The starting design was an antibody Fv directed against the glycine cleavage system H protein of Saccharomycetales. It lay across several strands and the adjoining helical segments of the target, with the heavy chain supplying most of the interface. All structures and binding outcomes described here were computational predictions, and none was measured.

The target sequence was: MFTRSFFKLTTSTTTTTIPKNRINFINLIRLQSTFKLNNNSIVSNYSKSPILKFTNEHEWISIHPDGTGFIGITNYASDALGDATFIELPIQQIGEEIKNGETISSVESVKSASDIYSPVDGKIIEVNEKLDDSPDLINSDPMGDGWIVKIKIDNNDPTLNDLMDVDSYKTFVENSDH

The starting sequences were: VH: EVQLVESGGGLVQPKGSLKLSCAASGFTFINYAMNWVRQAPGKGLEWVARIDNKRRSYVTYYADSVKDRFTISRDDSQSMLYLQMNNLKTEDTAMYYCVRGYRFYWGQGTSVTVSS VL: DIQMTQSPASLSASVGETVTITCRASGNIEGFLAWFQQKQGKSPQLLVYNANTLEDGVPSRFSGSGSGTQYSLKINSLQPEDFGSYYCQHNQGKSYTFGGGTKLEIK

Residues are numbered sequentially along each chain, with H: and L: marking the antibody's heavy and light chains and target residues left unprefixed. CDR-H1 sat against Phe86, Ile91 and Asp132, while CDR-H2 gathered around Gln92 and formed salt bridges to Glu88 and Glu96. CDR-H3 placed H:Tyr102 on Ile91, Ile94 and Val127 and paired its arginines with Glu129. The light chain touched Ile94, Gly95, Lys123 and Ile125. Each mutant was made from the current lead, initially this design, and compared with it.

The first mutant, H:T28I with H:Y105R, left predicted binding essentially unchanged. In CDR-H1, the threonine had rested on Phe86, whereas the isoleucine rested on Asp132, exchanging one packing partner for another. In CDR-H3, the tyrosine had only grazed Glu129, and the arginine found no lasting partner despite its complementary charge. Neither substitution was kept.

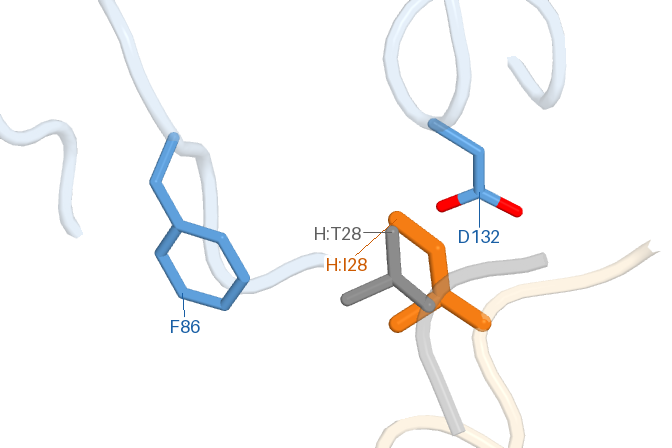
H:T28I beside Phe86 and Asp132, with the old side chain in gray, the new one in orange and target residues in blue. Each close-up shows one of several predicted models, with close polar atoms joined by dashes; the description keeps to bonds found in a majority of the models.

Combining H:I30Y, H:Y32I and H:D52N produced a large predicted loss. Previously, H:Ile30 had leaned on Phe86, H:Tyr32 had contacted Ile91 and hydrogen-bonded to Asp132, and H:Asp52 had hydrogen-bonded to Gln92. The mutant could not be placed reliably on the target. Removing the tyrosine's ring and hydroxyl was a plausible cause, though inseparable from the other changes.

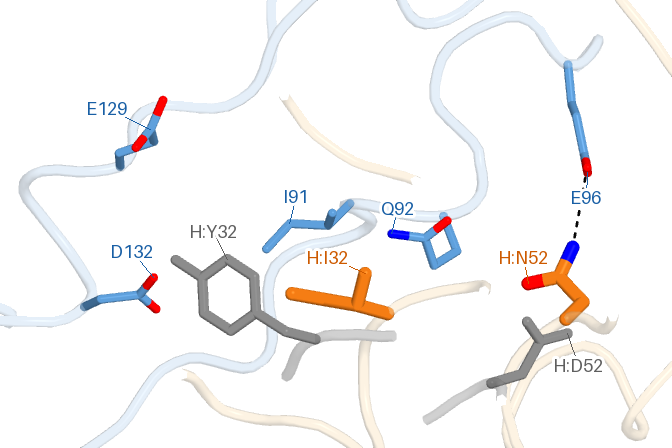
H:Y32I and H:D52N with Ile91, Gln92, Glu96, Glu129 and Asp132.

L:E55A, in CDR-L2, was predicted to be neutral. Neither side chain engaged the target consistently. A salt bridge appeared elsewhere, between H:Arg103 and Glu126, without evident benefit, and the starting design remained the current lead.

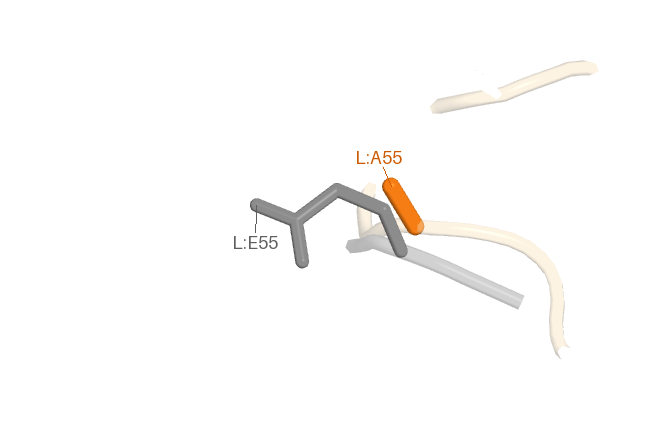
L:E55A, with no target residue near enough to be drawn.

A large predicted loss followed from H:R55I, L:F32L and L:Y49D together. H:Arg55 in CDR-H2 had paired with Glu88 and hydrogen-bonded to Gln93 and the backbone of Thr103 and Ile104, interactions unavailable to an isoleucine side chain. L:Phe32 in CDR-L1 had covered Ile94 and Gly95, while the framework residue L:Tyr49 only brushed Glu126. No dependable binding mode emerged to show which change mattered.

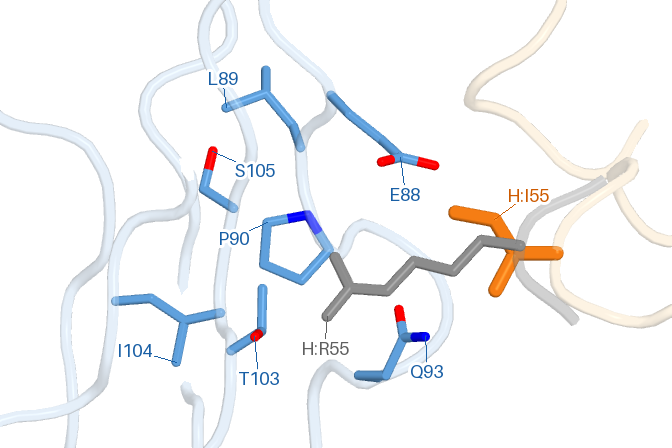
H:R55I among Glu88, Leu89, Pro90, Gln93, Thr103, Ile104 and Ser105.

Made alone, L:Y49D gave neither a predicted gain nor a loss and was not retained. The tyrosine's marginal contact with Glu126 disappeared, and the aspartate made no persistent replacement. The preceding loss therefore probably required H:R55I, L:F32L or both.

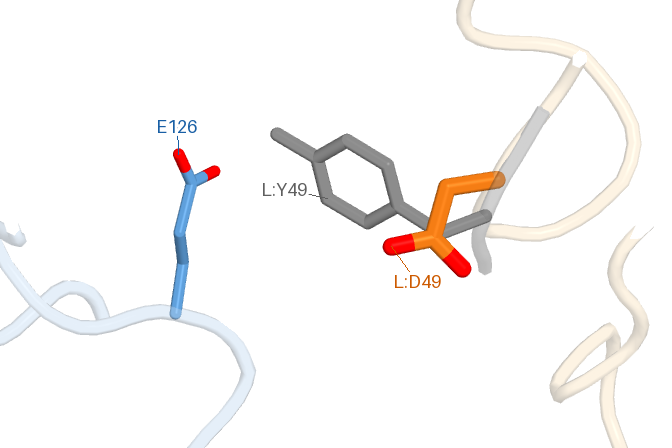
L:Y49D next to Glu126.

The CDR-H1 pair H:T28H and H:N31Q brought a large predicted gain. Histidine kept the threonine's packing against Phe86 and also engaged Asp132, through packing and hydrogen bonds involving both backbone and side-chain atoms. Glutamine, a methylene longer than asparagine, preserved the bonds to Asp132 and the Ile87 backbone while also reaching Phe86 and the Leu89 backbone. Nearby, H:Asn53 gained a hydrogen bond to Gln92, although H:Ile30 left Phe86 and H:Arg55 released Thr103. Larger polar side chains seemed to span this surface better, but their individual contributions were unresolved. This mutant became the current lead.

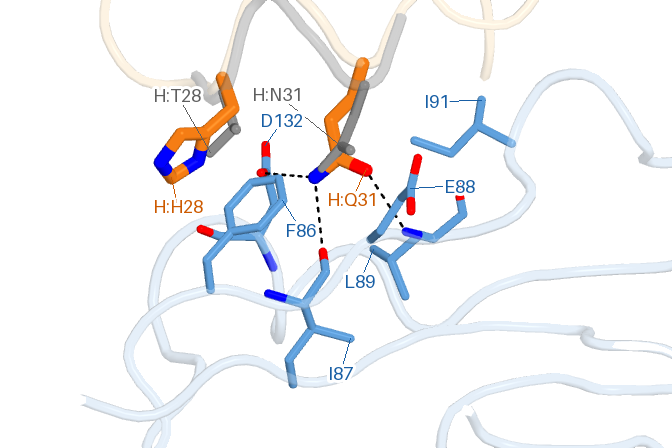
H:N31Q and H:T28H with Phe86, Ile87, Glu88, Leu89, Ile91 and Asp132.

Introducing H:Y32M, H:Y102R and L:Y49F caused a large predicted loss. In the current lead, these tyrosines hydrogen-bonded to Asp132, the Val127 backbone and Glu126, respectively, and both heavy-chain rings lay against Ile91. The mutant's placement was uncertain. Putting a charged arginine on the hydrophobic patch of Ile91, Ile94 and Val127 may have been costly, but that change was not isolated.

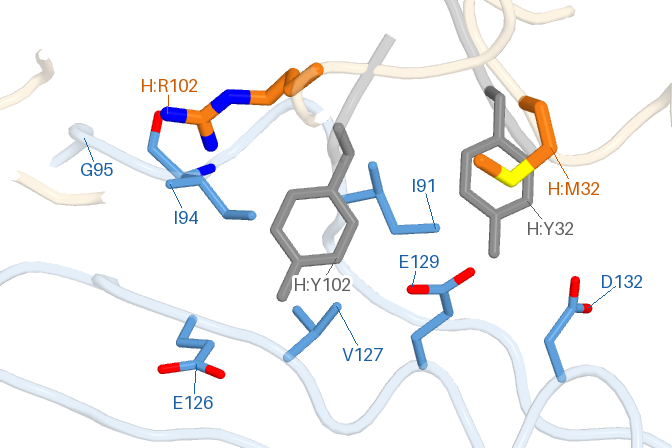
H:Y102R and H:Y32M, laid onto the earlier design's pose, with Ile91, Ile94, Gly95, Glu126, Val127, Glu129 and Asp132.

With H:Q31M and L:Q92T, predicted binding held level, and the current lead stood. Methionine gave up the glutamine's hydrogen bonds but nestled against Phe86, Glu88, Leu89 and Asp132, suggesting that packing could compensate for polar contacts here. The CDR-L3 substitution merely shifted a glancing contact from Gly95 to Ile94, while L:Phe32 picked up Ile125.

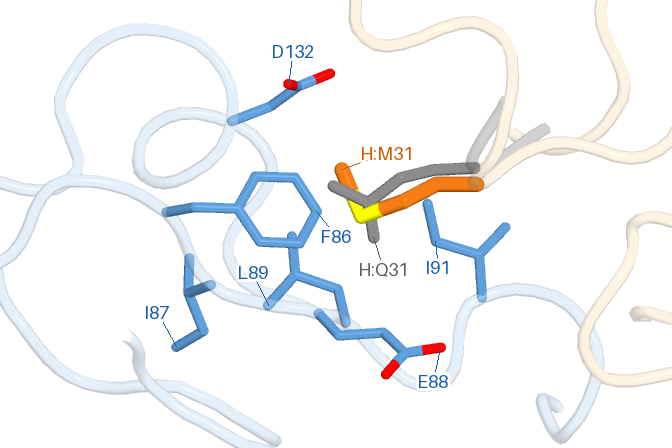
H:Q31M surrounded by Phe86, Ile87, Glu88, Leu89, Ile91 and Asp132.

The mutant carrying H:Y32F and H:R100G showed a predicted loss. Phenylalanine still met Ile91 but lacked the hydroxyl that had bonded to Asp132, and glycine removed a CDR-H3 salt bridge to Glu129. Some packing was added nearby, yet H:His28 lost its backbone bond to Asp132, and H:Tyr102 lost both its Ile94 contact and its bond to Val127. Polar anchoring to the acidic helical segment thus appeared important, although either substitution could have been responsible.

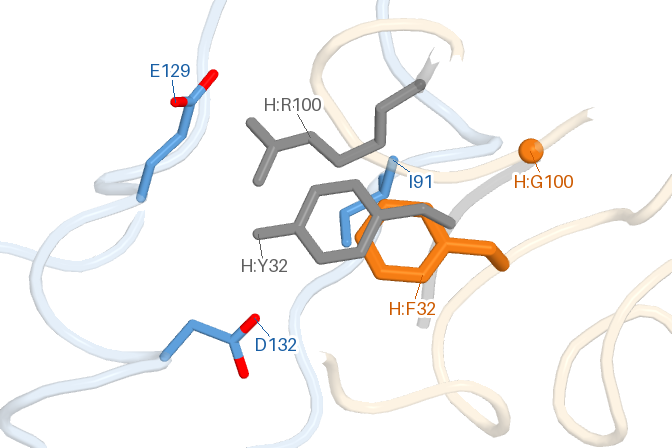
H:Y32F and H:R100G facing Ile91, Glu129 and Asp132.

For H:Y32H, H:R100N and H:Y102N, the result was a large predicted loss. The original residues had supplied the hydrogen bond to Asp132, a salt bridge to Glu129 and aromatic cover for the hydrophobic patch. Their shorter replacements presumably could not reproduce that reach, charge and surface, but the modelled complex was too uncertain to reveal new contacts.

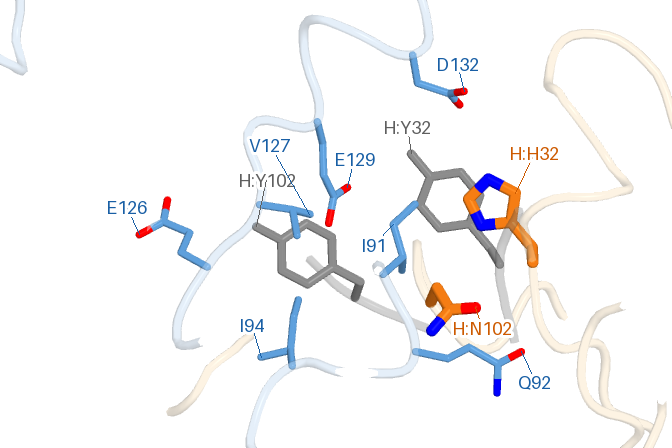
H:Y102N and H:Y32H with Ile91, Gln92, Ile94, Glu126, Val127, Glu129 and Asp132.

L:Y49R with L:N50M made no appreciable difference to predicted binding. Arginine replaced the tyrosine's hydrogen bond and packing at Glu126 with a salt bridge, while methionine in CDR-L2 lost the asparagine's bond to the Ile125 backbone and only skimmed that residue. Elsewhere, H:Tyr32 gained a bond to Glu129 and H:Asn53 lost one to Gln92. These changes may have offset one another, and the pair was set aside.

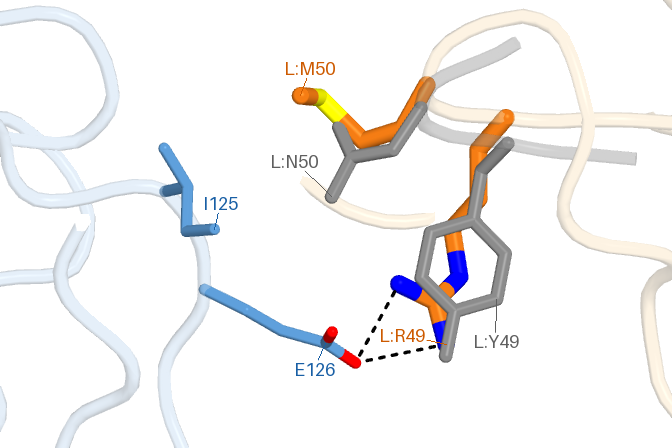
L:Y49R and L:N50M alongside Ile125 and Glu126.

H:G26Y was likewise neutral in the prediction and was not adopted. This CDR-H1 glycine lay at the rim of the interface, just reaching Asp133, and the added ring found no stable partner. The accompanying loss of an H:Asn53 bond to Gln92 and of L:Tyr49 packing against Glu126 had no apparent cost.

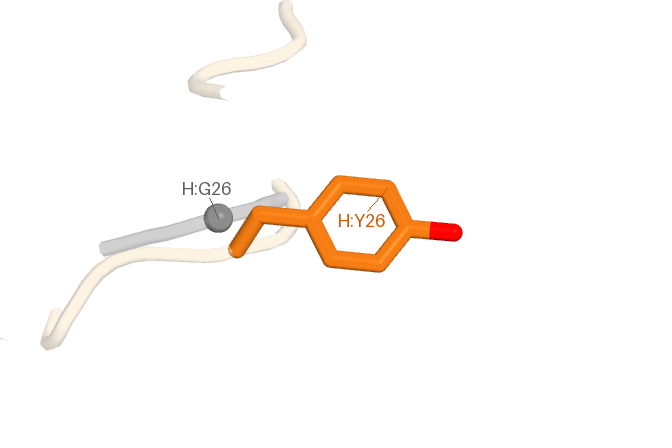
H:G26Y, with no target residue within drawing range.

H:A33G yielded a predicted gain and was carried into the current lead. The CDR-H1 alanine had pressed against Gln92, whereas the glycine hardly touched it, so the contacts did not explain the improvement. Removing the methyl group may have eased crowding or allowed the backbone to settle more favorably.

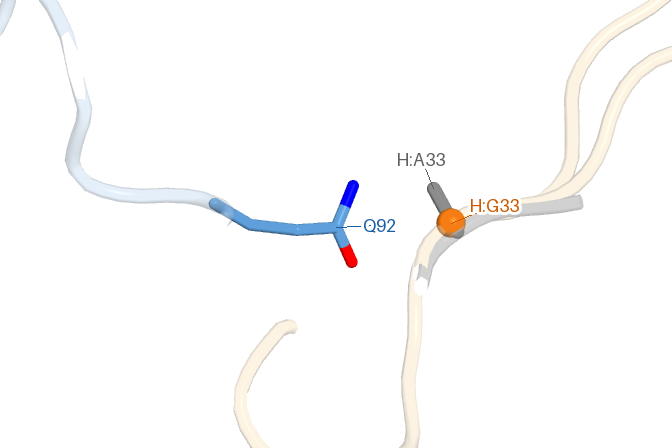
H:A33G adjacent to Gln92.

Together, H:D52E, H:R55N and L:Y49F gave a predicted gain. In CDR-H2, glutamate kept the aspartate's packing against Gln92 without its hydrogen bond, and asparagine made a hydrogen bond to Glu88 in place of the arginine's salt bridge and Gln93 bond. L:Phe49 stayed against Glu126 but could no longer hydrogen-bond to it. H:Asn53 and H:Arg56 also lost bonds to Gln92. In exchange, the H:Gly33 backbone bonded to Gln92, L:Phe32 reached Ile125, and L:Asp56 formed a salt bridge with Lys130. The benefit may therefore have come from a resettling of the wider interface, with no substitution individually credited. All three entered the current lead.

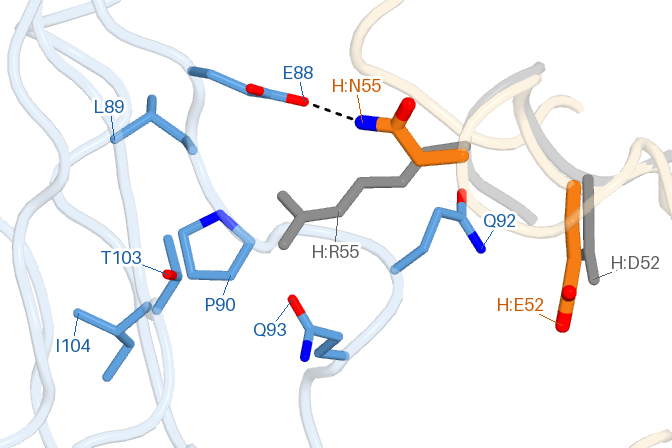
H:R55N and H:D52E with Glu88, Leu89, Pro90, Gln92, Gln93, Thr103 and Ile104.

Pairing H:F104S with L:N50Y led to a large predicted loss. Tyrosine replaced the asparagine's bond to the Ile125 backbone with packing, H:Asn55 lost its bond to Glu88, and L:Gln92 gained one to the Gly95 backbone. Because the Ile125 bond had been lost without net penalty in the L:N50M mutant, its absence seemed an insufficient explanation. The tyrosine may have been too bulky. Alternatively, although neither H:Phe104 nor the serine held the target, the phenylalanine may have supported CDR-H3 from within.

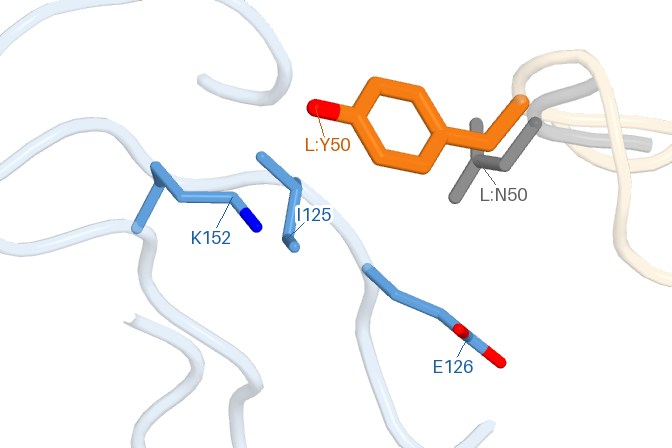
L:N50Y near Ile125, Glu126 and Lys152.

The best design overall carried H:T28H, H:N31Q, H:A33G, H:D52E, H:R55N and L:Y49F. It showed a large predicted gain over the starting design, with a confidently modelled interface.

Its sequences were: VH: EVQLVESGGGLVQPKGSLKLSCAASGFHFIQYGMNWVRQAPGKGLEWVARIENKNRSYVTYYADSVKDRFTISRDDSQSMLYLQMNNLKTEDTAMYYCVRGYRFYWGQGTSVTVSS VL: DIQMTQSPASLSASVGETVTITCRASGNIEGFLAWFQQKQGKSPQLLVFNANTLEDGVPSRFSGSGSGTQYSLKINSLQPEDFGSYYCQHNQGKSYTFGGGTKLEIK

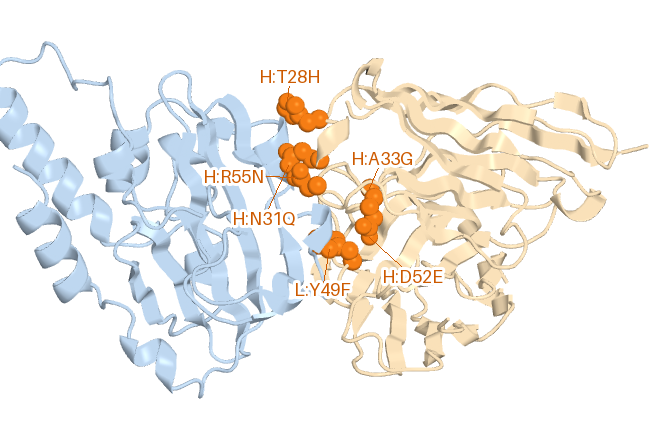
The final complex, with the target in pale blue, the antibody in pale orange and side chains differing from the start as orange spheres.

Taken together, the predictions favored a binder whose CDR-H1 bridged the Phe86 strand and Asp132 with side chains able both to pack and to hydrogen-bond. H:His28 and H:Gln31 did this jointly, although methionine was tolerated at the latter position. The center of the interface appeared to need aromatic hydrogen-bond donors, H:Tyr32 and H:Tyr102, over the patch formed by Ile91, Ile94 and Val127, with the positive charge of H:Arg100 facing Glu129. Beside Gln92, the minimal H:Gly33 was preferred to alanine, the only gain traced to a single substitution. H:Glu52 and the neutral, polar H:Asn55 were favored in combination with L:Phe49, indicating that Glu88 did not require a salt bridge. The light chain completed the site with aromatic packing from L:Phe32 and the acidic L:Glu30 and L:Asp56 opposite Lys123 and Lys130.

The predictions argued most consistently against disturbing the central tyrosines and H:Arg100, although these were only ever changed in combination. They also disfavored the mutant combining hydrophobic H:Ile55 with nonaromatic L:Leu32, and the pairing of small, polar H:Ser104 with bulky L:Tyr50. Peripheral substitutions such as H:G26Y, L:E55A and L:Y49D were tolerated but offered no predicted gain.